# Varying a nanobody against a WYL domain-containing protein

The surface covered by this nanobody lay where the N-terminal helix of a WYL domain-containing protein, from a Pseudomonadota bacterium, ran alongside a C-terminal strand. All structures and outcomes described here came from computation, not experiment.

Target sequence: MVTGQLLQAIAERRIISFRYGGYTRIGEPHVLGEYRGTVQLLFYQTAGQSASGRLPEWRRFNVDGISALELTDQHFPAGRSSPGSQHSKWDKQYAYVP

Starting nanobody: EVQLVESGGGVVQPGGSLRLSCAASGSISSINIMAWYRQAPGKQRELVALINDFDIINSADSVKGRFTISRVNAKDTVYLQMNSLRPEDTALYYCYMQEIVGGERIEYWGQGTLVTVSS

Folding the sequences together gives this model.
């Protein structure tokens, strides 16, 4: 299941690749959690594509919209600061990179 | 100092079962992830199964339906129930726990317990 794979990726600090909204997203999964009844991923996208074209960029994704998830053999070293309340705006945090 | 202590390894015939246990020898106040990894001779260490403090689980495809990870609330203990064992499950099995304290990730590894599946 996508949620279990994301838990592993966060625990192991793995770079992941997935499809979302017609784009390939490559980067760092930082928080898996629930906000307003929706399971979401806080993601630092470092490669792939996006509608805005901005990279690197913090993005939230609804886990329901994630497909073709792959955990790569590349790792990232630690958590990152994000703007505003992105890291703290959760009803529940199932997993996170500190 | 906290140490993880595995038990339950041994020699078993194909189709048999084993239950691995792992407990912390000290107090770990904020474990958020517990897991079992394994390493067969000549292979890389691989995740077998992982569970968090919300009981979200991930397991390797090769063990799904046969192995079950579980944990005991209020104790720093994780189990791996291994059913329908196969020779390819032969490996050194490592307990892993992760805690987050003061914004830092702290990882604990056991020394390993050997599982041998042979006729």
């Amino acid at each position: 299941m996508v949620t279990g794979q994301l838990l592993q990726a966060i625990a192991e600090r793995r770079i992941i690749s997935f499809r979302y909204g017609g784009y390939t997203r490559i980067g760092e999964p930082h928080v898996l959690g629930e906000y307003r009844g929706t399971v979401q991923l806080l993601f630092y996208q470092t490669a792939g594509q996006s509608a805005s074209g901005r990279l690197p960029e913090w993005r939230r994704f609804n886990v329901d919209g994630i497909s073709a998830l792959e955990l790569t053999d590349q790792h990232f070293p630690a958590g990152r600061s994000s703007p505003g309340s992105q890291h703290s705006k959760w009803d529940k945090q199932y997993a996170y990179v500190p | 100092e906290v140490q993880l202590v595995e038990s339950g390894g041994g020699v078993v015939q194909p189709g048999g079962s084993l239950r691995l246990s792992c407990a912390a020898s000290g107090s770990i106040s904020s474990i958020n992830i517990m897991a079992w990894y394994r390493q067969a001779p000549g292979k890389q260490r691989e995740l077998v199964a992982l569970i968090n403090d919300f009981d979200i689980i991930n397991s390797a495809d090769s063990v799904k339906g046969r192995f079950t990870i579980s944990r005991v609330n209020a104790k720093d203990t994780v189990y791996l129930q291994m059913n329908s064992l196969r020779p390819e499950d032969t490996a050194l099995y490592y307990c892993y726990m992760q805690e987050i304290v003061g914004g830092e990730r702290i990882e604990y590894w056991g020394q390993g317990t050997l599982v041998t599946v042979s006729s």

Residues are numbered sequentially along each chain, not by an antibody scheme. The target's helix presented T3, G4, L7, Q8, A11 and E12, followed by R13 in a loop, while the strand presented Y94 and Y96, followed by P98. The nanobody's CDR2 spanned helix and strand, CDR3 reached A11, R13, Y96 and P98, and CDR1 and the framework touched the helix.

Each variant was built on the current lead, the best design up to that point, and compared with it. Only the binder was changed.

## F54M

Bearing F54M, the binder was predicted to bind far less strongly. F54 in CDR2 had rested against target Y94, and with methionine the complex could not be modelled reliably. A flexible chain, though hydrophobic, may be a poor substitute for a flat ring there.

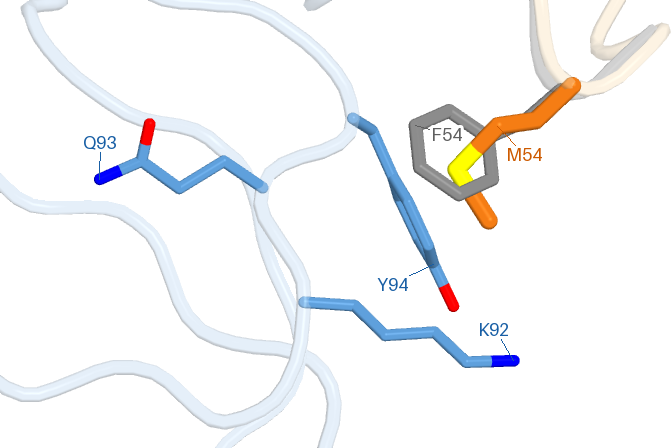
F54M beside target K92, Q93 and Y94, with the old side chain in gray, the new one in orange and target residues in blue. Here and below, any dashes link polar atoms that lie close in one sampled model; the text follows the consensus of the predictions, so the two can differ.

## R105L

For R105L, predicted affinity was far higher, and this variant became the current lead. R105 in CDR3 had hydrogen-bonded to the backbone of target A11, but it also pressed its positive charge against target R13. Leucine gave up the hydrogen bond and lay against R13 and P98, while binder E107 gained a salt bridge with R13. Replacing repulsion with attraction probably outweighed the lost bond.

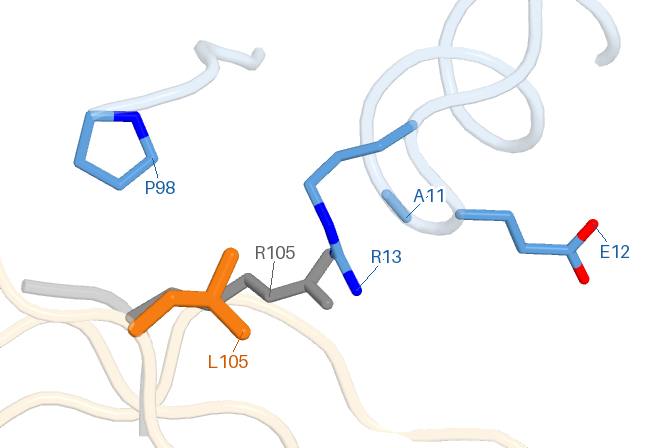
R105L with target A11, E12, R13 and P98.

## F54Y

F54Y was expected to leave the binder about as able to bind, and the lead kept phenylalanine. F54 had touched target Q93 and Y94, whereas tyrosine touched K92 and Y94. The shared aromatic ring seemed to suffice, with no evident benefit from the hydroxyl.

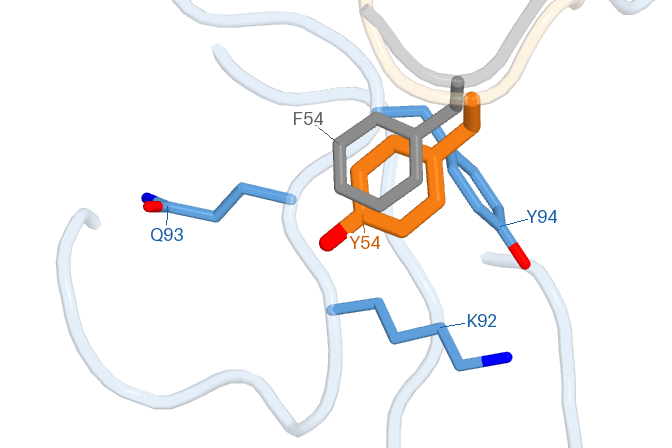
F54Y with target K92, Q93 and Y94.

## N58Y

With N58Y applied, predicted binding went down, so the change was set aside. N58 in CDR2 had sat against target G4 and hydrogen-bonded to Q8. Tyrosine kept both interactions and added packing against Q5 and Q8. These contacts did not explain the decline: touching more of the target need not improve a design.

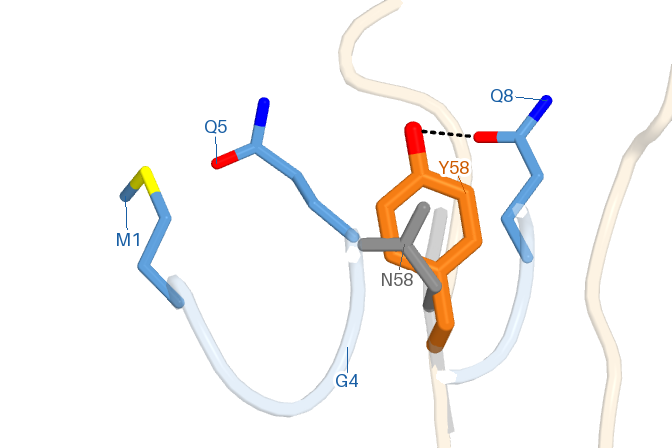
N58Y with target M1, G4, Q5 and Q8.

## I100A

I100A greatly weakened predicted binding. I100 in CDR3 had covered target Y96 and P98, and the alanine variant found no dependable placement. A lone methyl group was probably too short to reach those nonpolar rings.

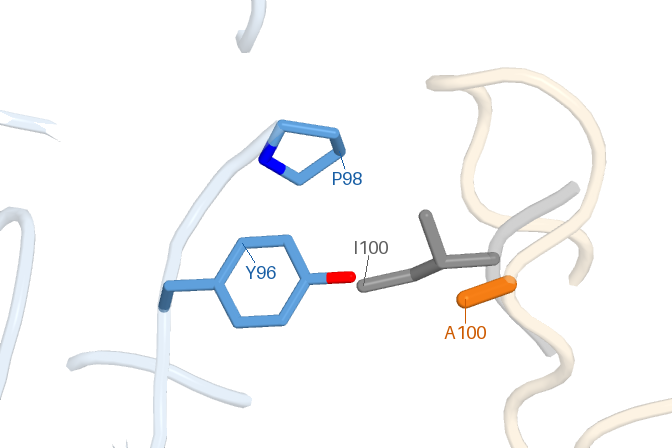
I100A near target Y96 and P98, with the variant laid onto the earlier design's pose.

## I56Y

Carrying I56Y, the binder was computed to hold the target far more weakly. I56 in CDR2 had bridged target L7 on the helix and Y94 on the strand. Tyrosine left the binding geometry uncertain, perhaps because its long, rigid ring could not fit where a compact aliphatic group had.

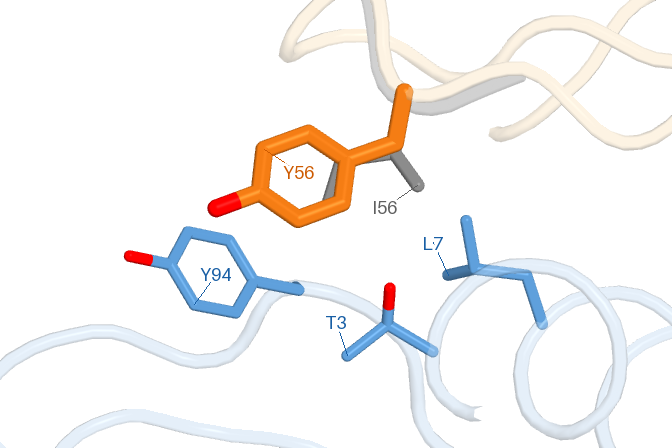
I56Y with target T3, L7 and Y94.

## N52V

Variant N52V fell far below the current lead in predicted affinity. N52 in CDR2 had touched target L7 and hydrogen-bonded to the backbone of Y94. No convincing complex emerged with valine. Its side chain cannot make that bond, and it branches at the beta carbon, next to the main chain, where room may have been scarce.

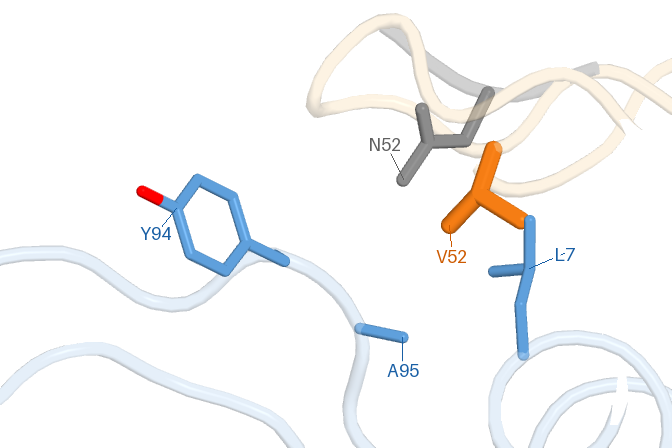
N52V near target L7, Y94 and A95, superimposed on the earlier design's pose.

## F54G

F54G was expected to leave the binder much less able to bind. Glycine removed the ring that had met target Q93 and Y94, and the model settled on no clear arrangement. Together with methionine and tyrosine, this suggested a need for an aromatic side chain, although glycine may also have loosened the loop.

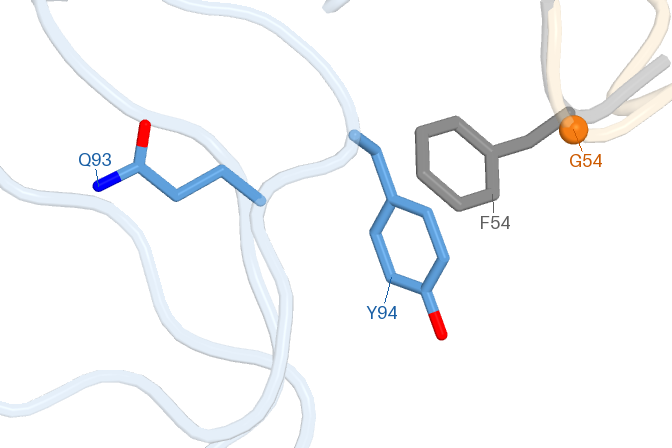
F54G with target Q93 and Y94.

## L50D

When L50D was introduced, modelled binding dropped sharply. L50 in CDR2 had lain against target L7 and Q8, and the aspartate variant could not be placed with confidence. Burying a carboxylate beside a leucine would cost hydration while sacrificing hydrophobic contact.

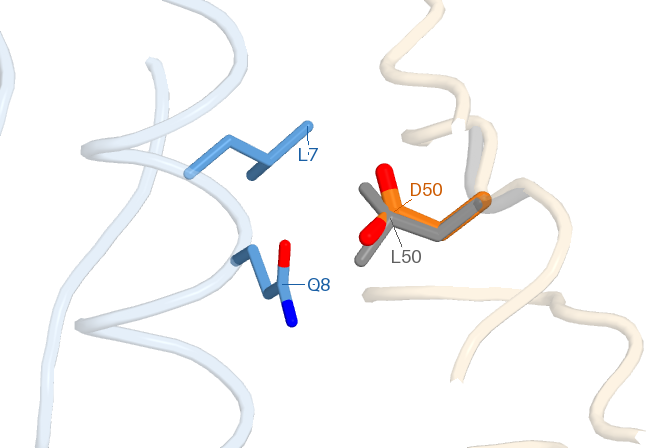
L50D near target L7 and Q8, overlaid on the earlier design's pose.

## S30N/D53N/N58Y

S30N/D53N/N58Y improved predicted binding, and all three changes entered the current lead. In CDR1, S30 had made no lasting contact, whereas N30 hydrogen-bonded to target Y96. Position 53 stayed clear of the target with either side chain. Y58 lay against target G4 and Q5, without the hydrogen bond that N58 had made to Q8.

Unchanged residues adjusted too. Binder N32 gained packing against target A95 and a hydrogen bond to the Y96 backbone, and binder F54 reached K92, while binder N52 lost touch with L7. A closer fit along the strand may explain the gain, but no single change could be credited, and N58Y alone had been unfavorable.

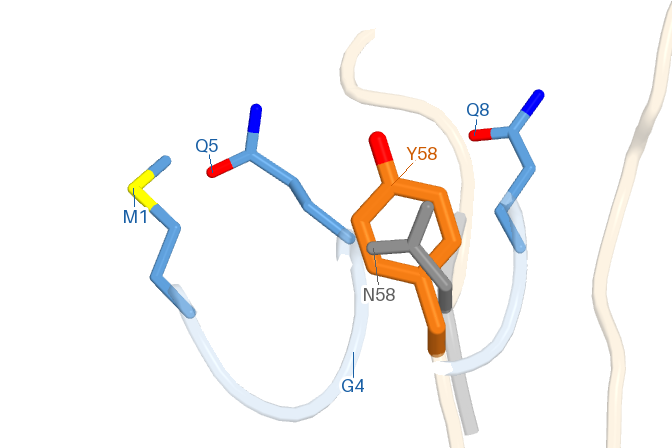
N58Y, one of the changes in this variant, with target M1, G4, Q5 and Q8.

## I33L/L50G/L105F

Bearing I33L/L50G/L105F, the binder was predicted to bind far less strongly. In the lead, I33 of CDR1 had met target L7, A11 and A95, L50 had met L7 and Q8, and L105 had met R13 and P98. The variant reshaped the first side chain, removed the second and enlarged the third, and it yielded no reliable complex. Any of these could have spoiled the fit.

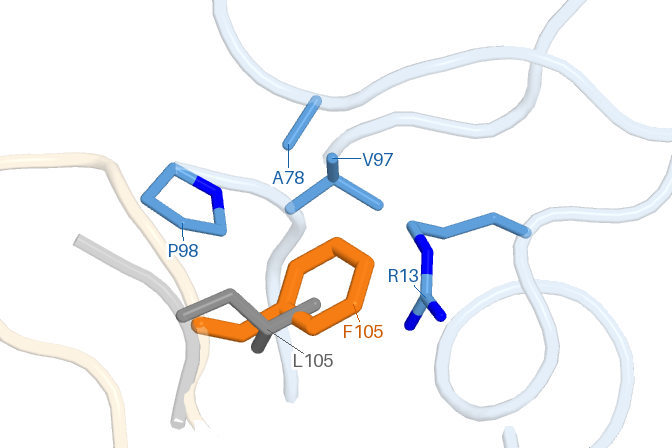
The L105F change near target R13, A78, V97 and P98, with the variant laid onto the earlier design's pose.

## N52A

For N52A, computed affinity was higher, making this variant the current lead. N52 had hydrogen-bonded to the backbone of target Y94, whereas alanine nestled against L7 and Y94. The neighboring binder residue, N53, now packed against Y94 and hydrogen-bonded to its backbone, including a bond between the two main chains.

The smaller side chain apparently let CDR2 settle closer to the strand. Alanine lacks the original amide just as valine does, so the earlier result with valine more likely reflected shape, though the two were tried in different leads.

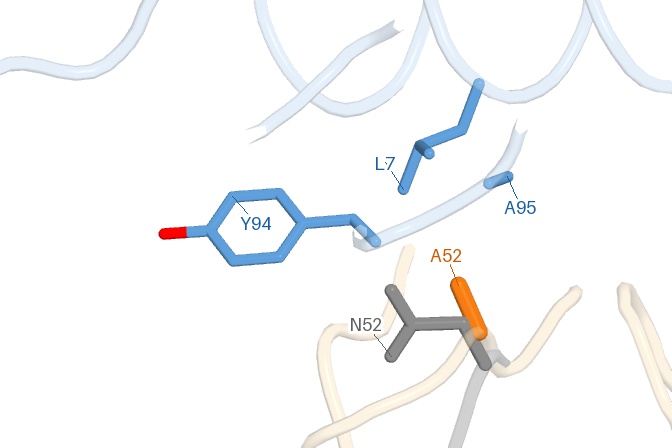
N52A with target L7, Y94 and A95.

## A52I

A52I was expected to leave the binder far less able to bind. Alanine had fitted against target L7 and Y94, but isoleucine gave no trustworthy placement. Like valine, it is beta-branched, which supported the idea that this spot was too tight for bulk near the main chain.

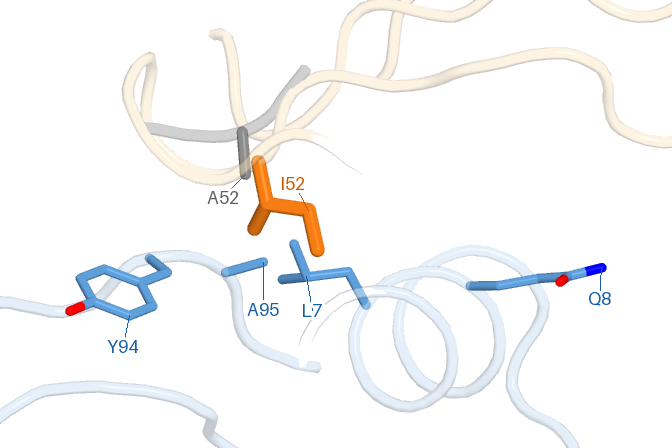
A52I near target L7, Q8, Y94 and A95, superimposed on the earlier design's pose.

## E107D

With E107D applied, predicted binding went down, and glutamate was retained. Both acids at this CDR3 position formed a salt bridge with target R13, so the contacts alone did not account for the difference. Aspartate, shorter by a methylene group, may have reached the arginine with poorer geometry.

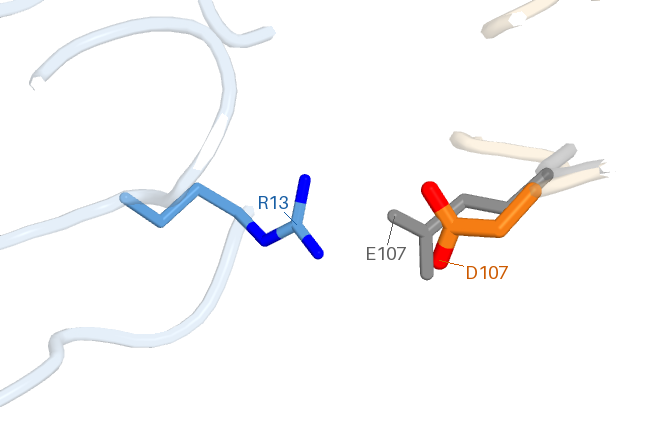
E107D with target R13.

## Q98D

Q98D greatly weakened modelled binding. Binder Q98 in CDR3 had hydrogen-bonded to the backbone of target A11. Aspartate made no persistent contact, and binder L50 also lost its packing against Q8. Glutamine can donate a hydrogen bond to a backbone carbonyl, a role that a shorter, negatively charged side chain is unlikely to fill.

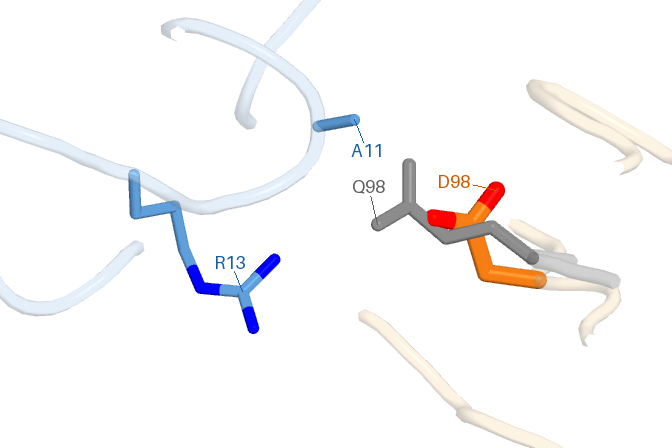
Q98D with target A11 and R13.

## Y96E

With Y96E in its CDR3, the binder was computed to bind much less strongly. The binder's own Y96 had only grazed target A11 and R13, and glutamate made no sustained contact, even with positive R13 nearby. So little lost contact hardly explained so large an effect. The ring may instead have supported the surrounding binder side chains.

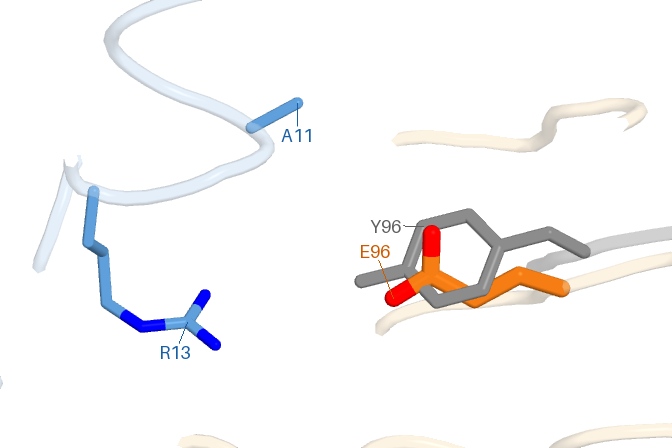
Binder change Y96E with target A11 and R13.

## I33V/A52R/Y58E

Variant I33V/A52R/Y58E had far lower predicted affinity than the current lead. Binder I33 had touched target A11 and A95, A52 had touched L7 and Y94, and Y58 had touched G4. The altered binder found no well-defined position. A long, charged arginine at the apparently cramped position 52 was a plausible cause, but its effect could not be separated from the other changes.

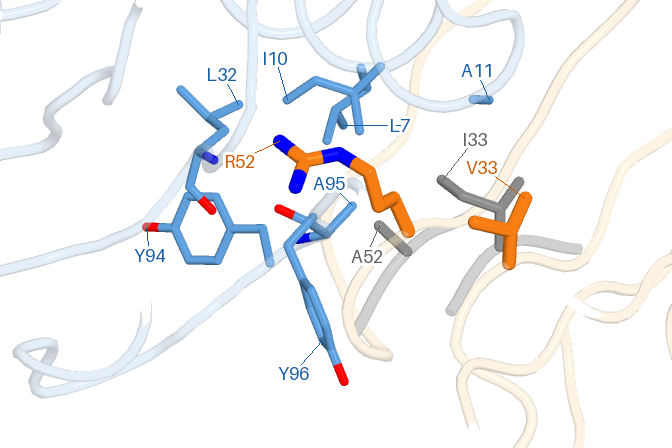
A52R and I33V near target L7, A11, Y94 and A95, overlaid on the earlier design's pose.

## F54Y in the lead carrying A52

F54Y was again expected to leave binding about the same, and phenylalanine stayed. F54 had by now spread across target K92, Q93 and Y94, while tyrosine contacted K92 and Q93. Either ring appeared to serve along this stretch of strand, even as the exact contacts shifted.

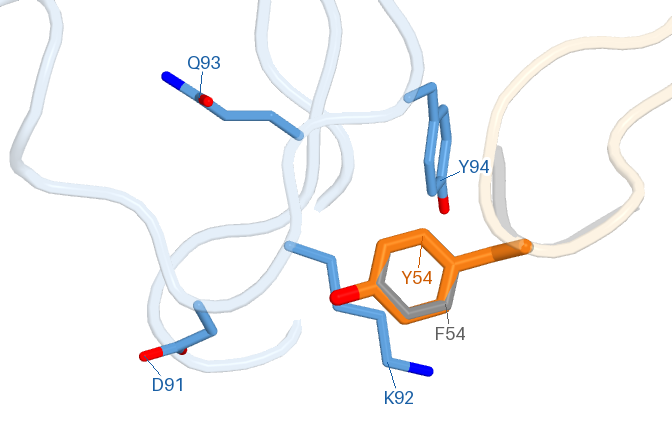
F54Y with target D91, K92, Q93 and Y94.

## The final design

The best design overall carried S30N/N52A/D53N/N58Y/R105L. It was predicted to bind far better than the starting nanobody, and its interface was modelled with confidence.

Final sequence: EVQLVESGGGVVQPGGSLRLSCAASGSISNINIMAWYRQAPGKQRELVALIANFDIIYSADSVKGRFTISRVNAKDTVYLQMNSLRPEDTALYYCYMQEIVGGELIEYWGQGTLVTVSS

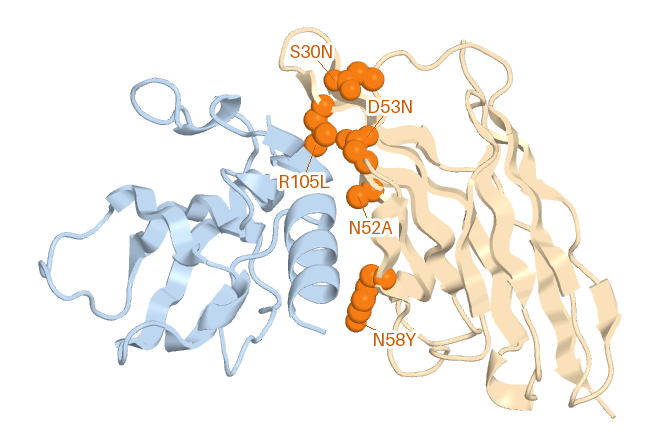
The whole final complex, with the target in pale blue, the binder in pale orange and the side chains that differ from the start as orange spheres.

## What this target wants from a binder

Over target L7 and Y94, the predictions favored a closely fitted hydrophobic patch: leucine at binder position 50, a small alanine at 52 and isoleucine at 56. Along the strand they favored phenylalanine or tyrosine at 54, while binder N32 and N53 supplied hydrogen bonds to the target's backbone.

In CDR3, they favored isoleucine at 100 against target Y96 and P98, leucine at 105 against R13 and P98, and glutamate at 107 to pair with R13. Binder Q98, bonded to the A11 backbone, and binder Y96 both appeared worth keeping. Binder I33, Y37 and L47 also met the helix, but were never changed individually. The value of N30 and Y58 remained uncertain, as they entered only in combination.

The predictions argued against a positive charge at 105 beside target R13, acids at 50, 96 or 98, beta-branched residues at 52 and tyrosine at 56. They also disfavored losing the ring at 54 or shortening the side chains at 100 and 107.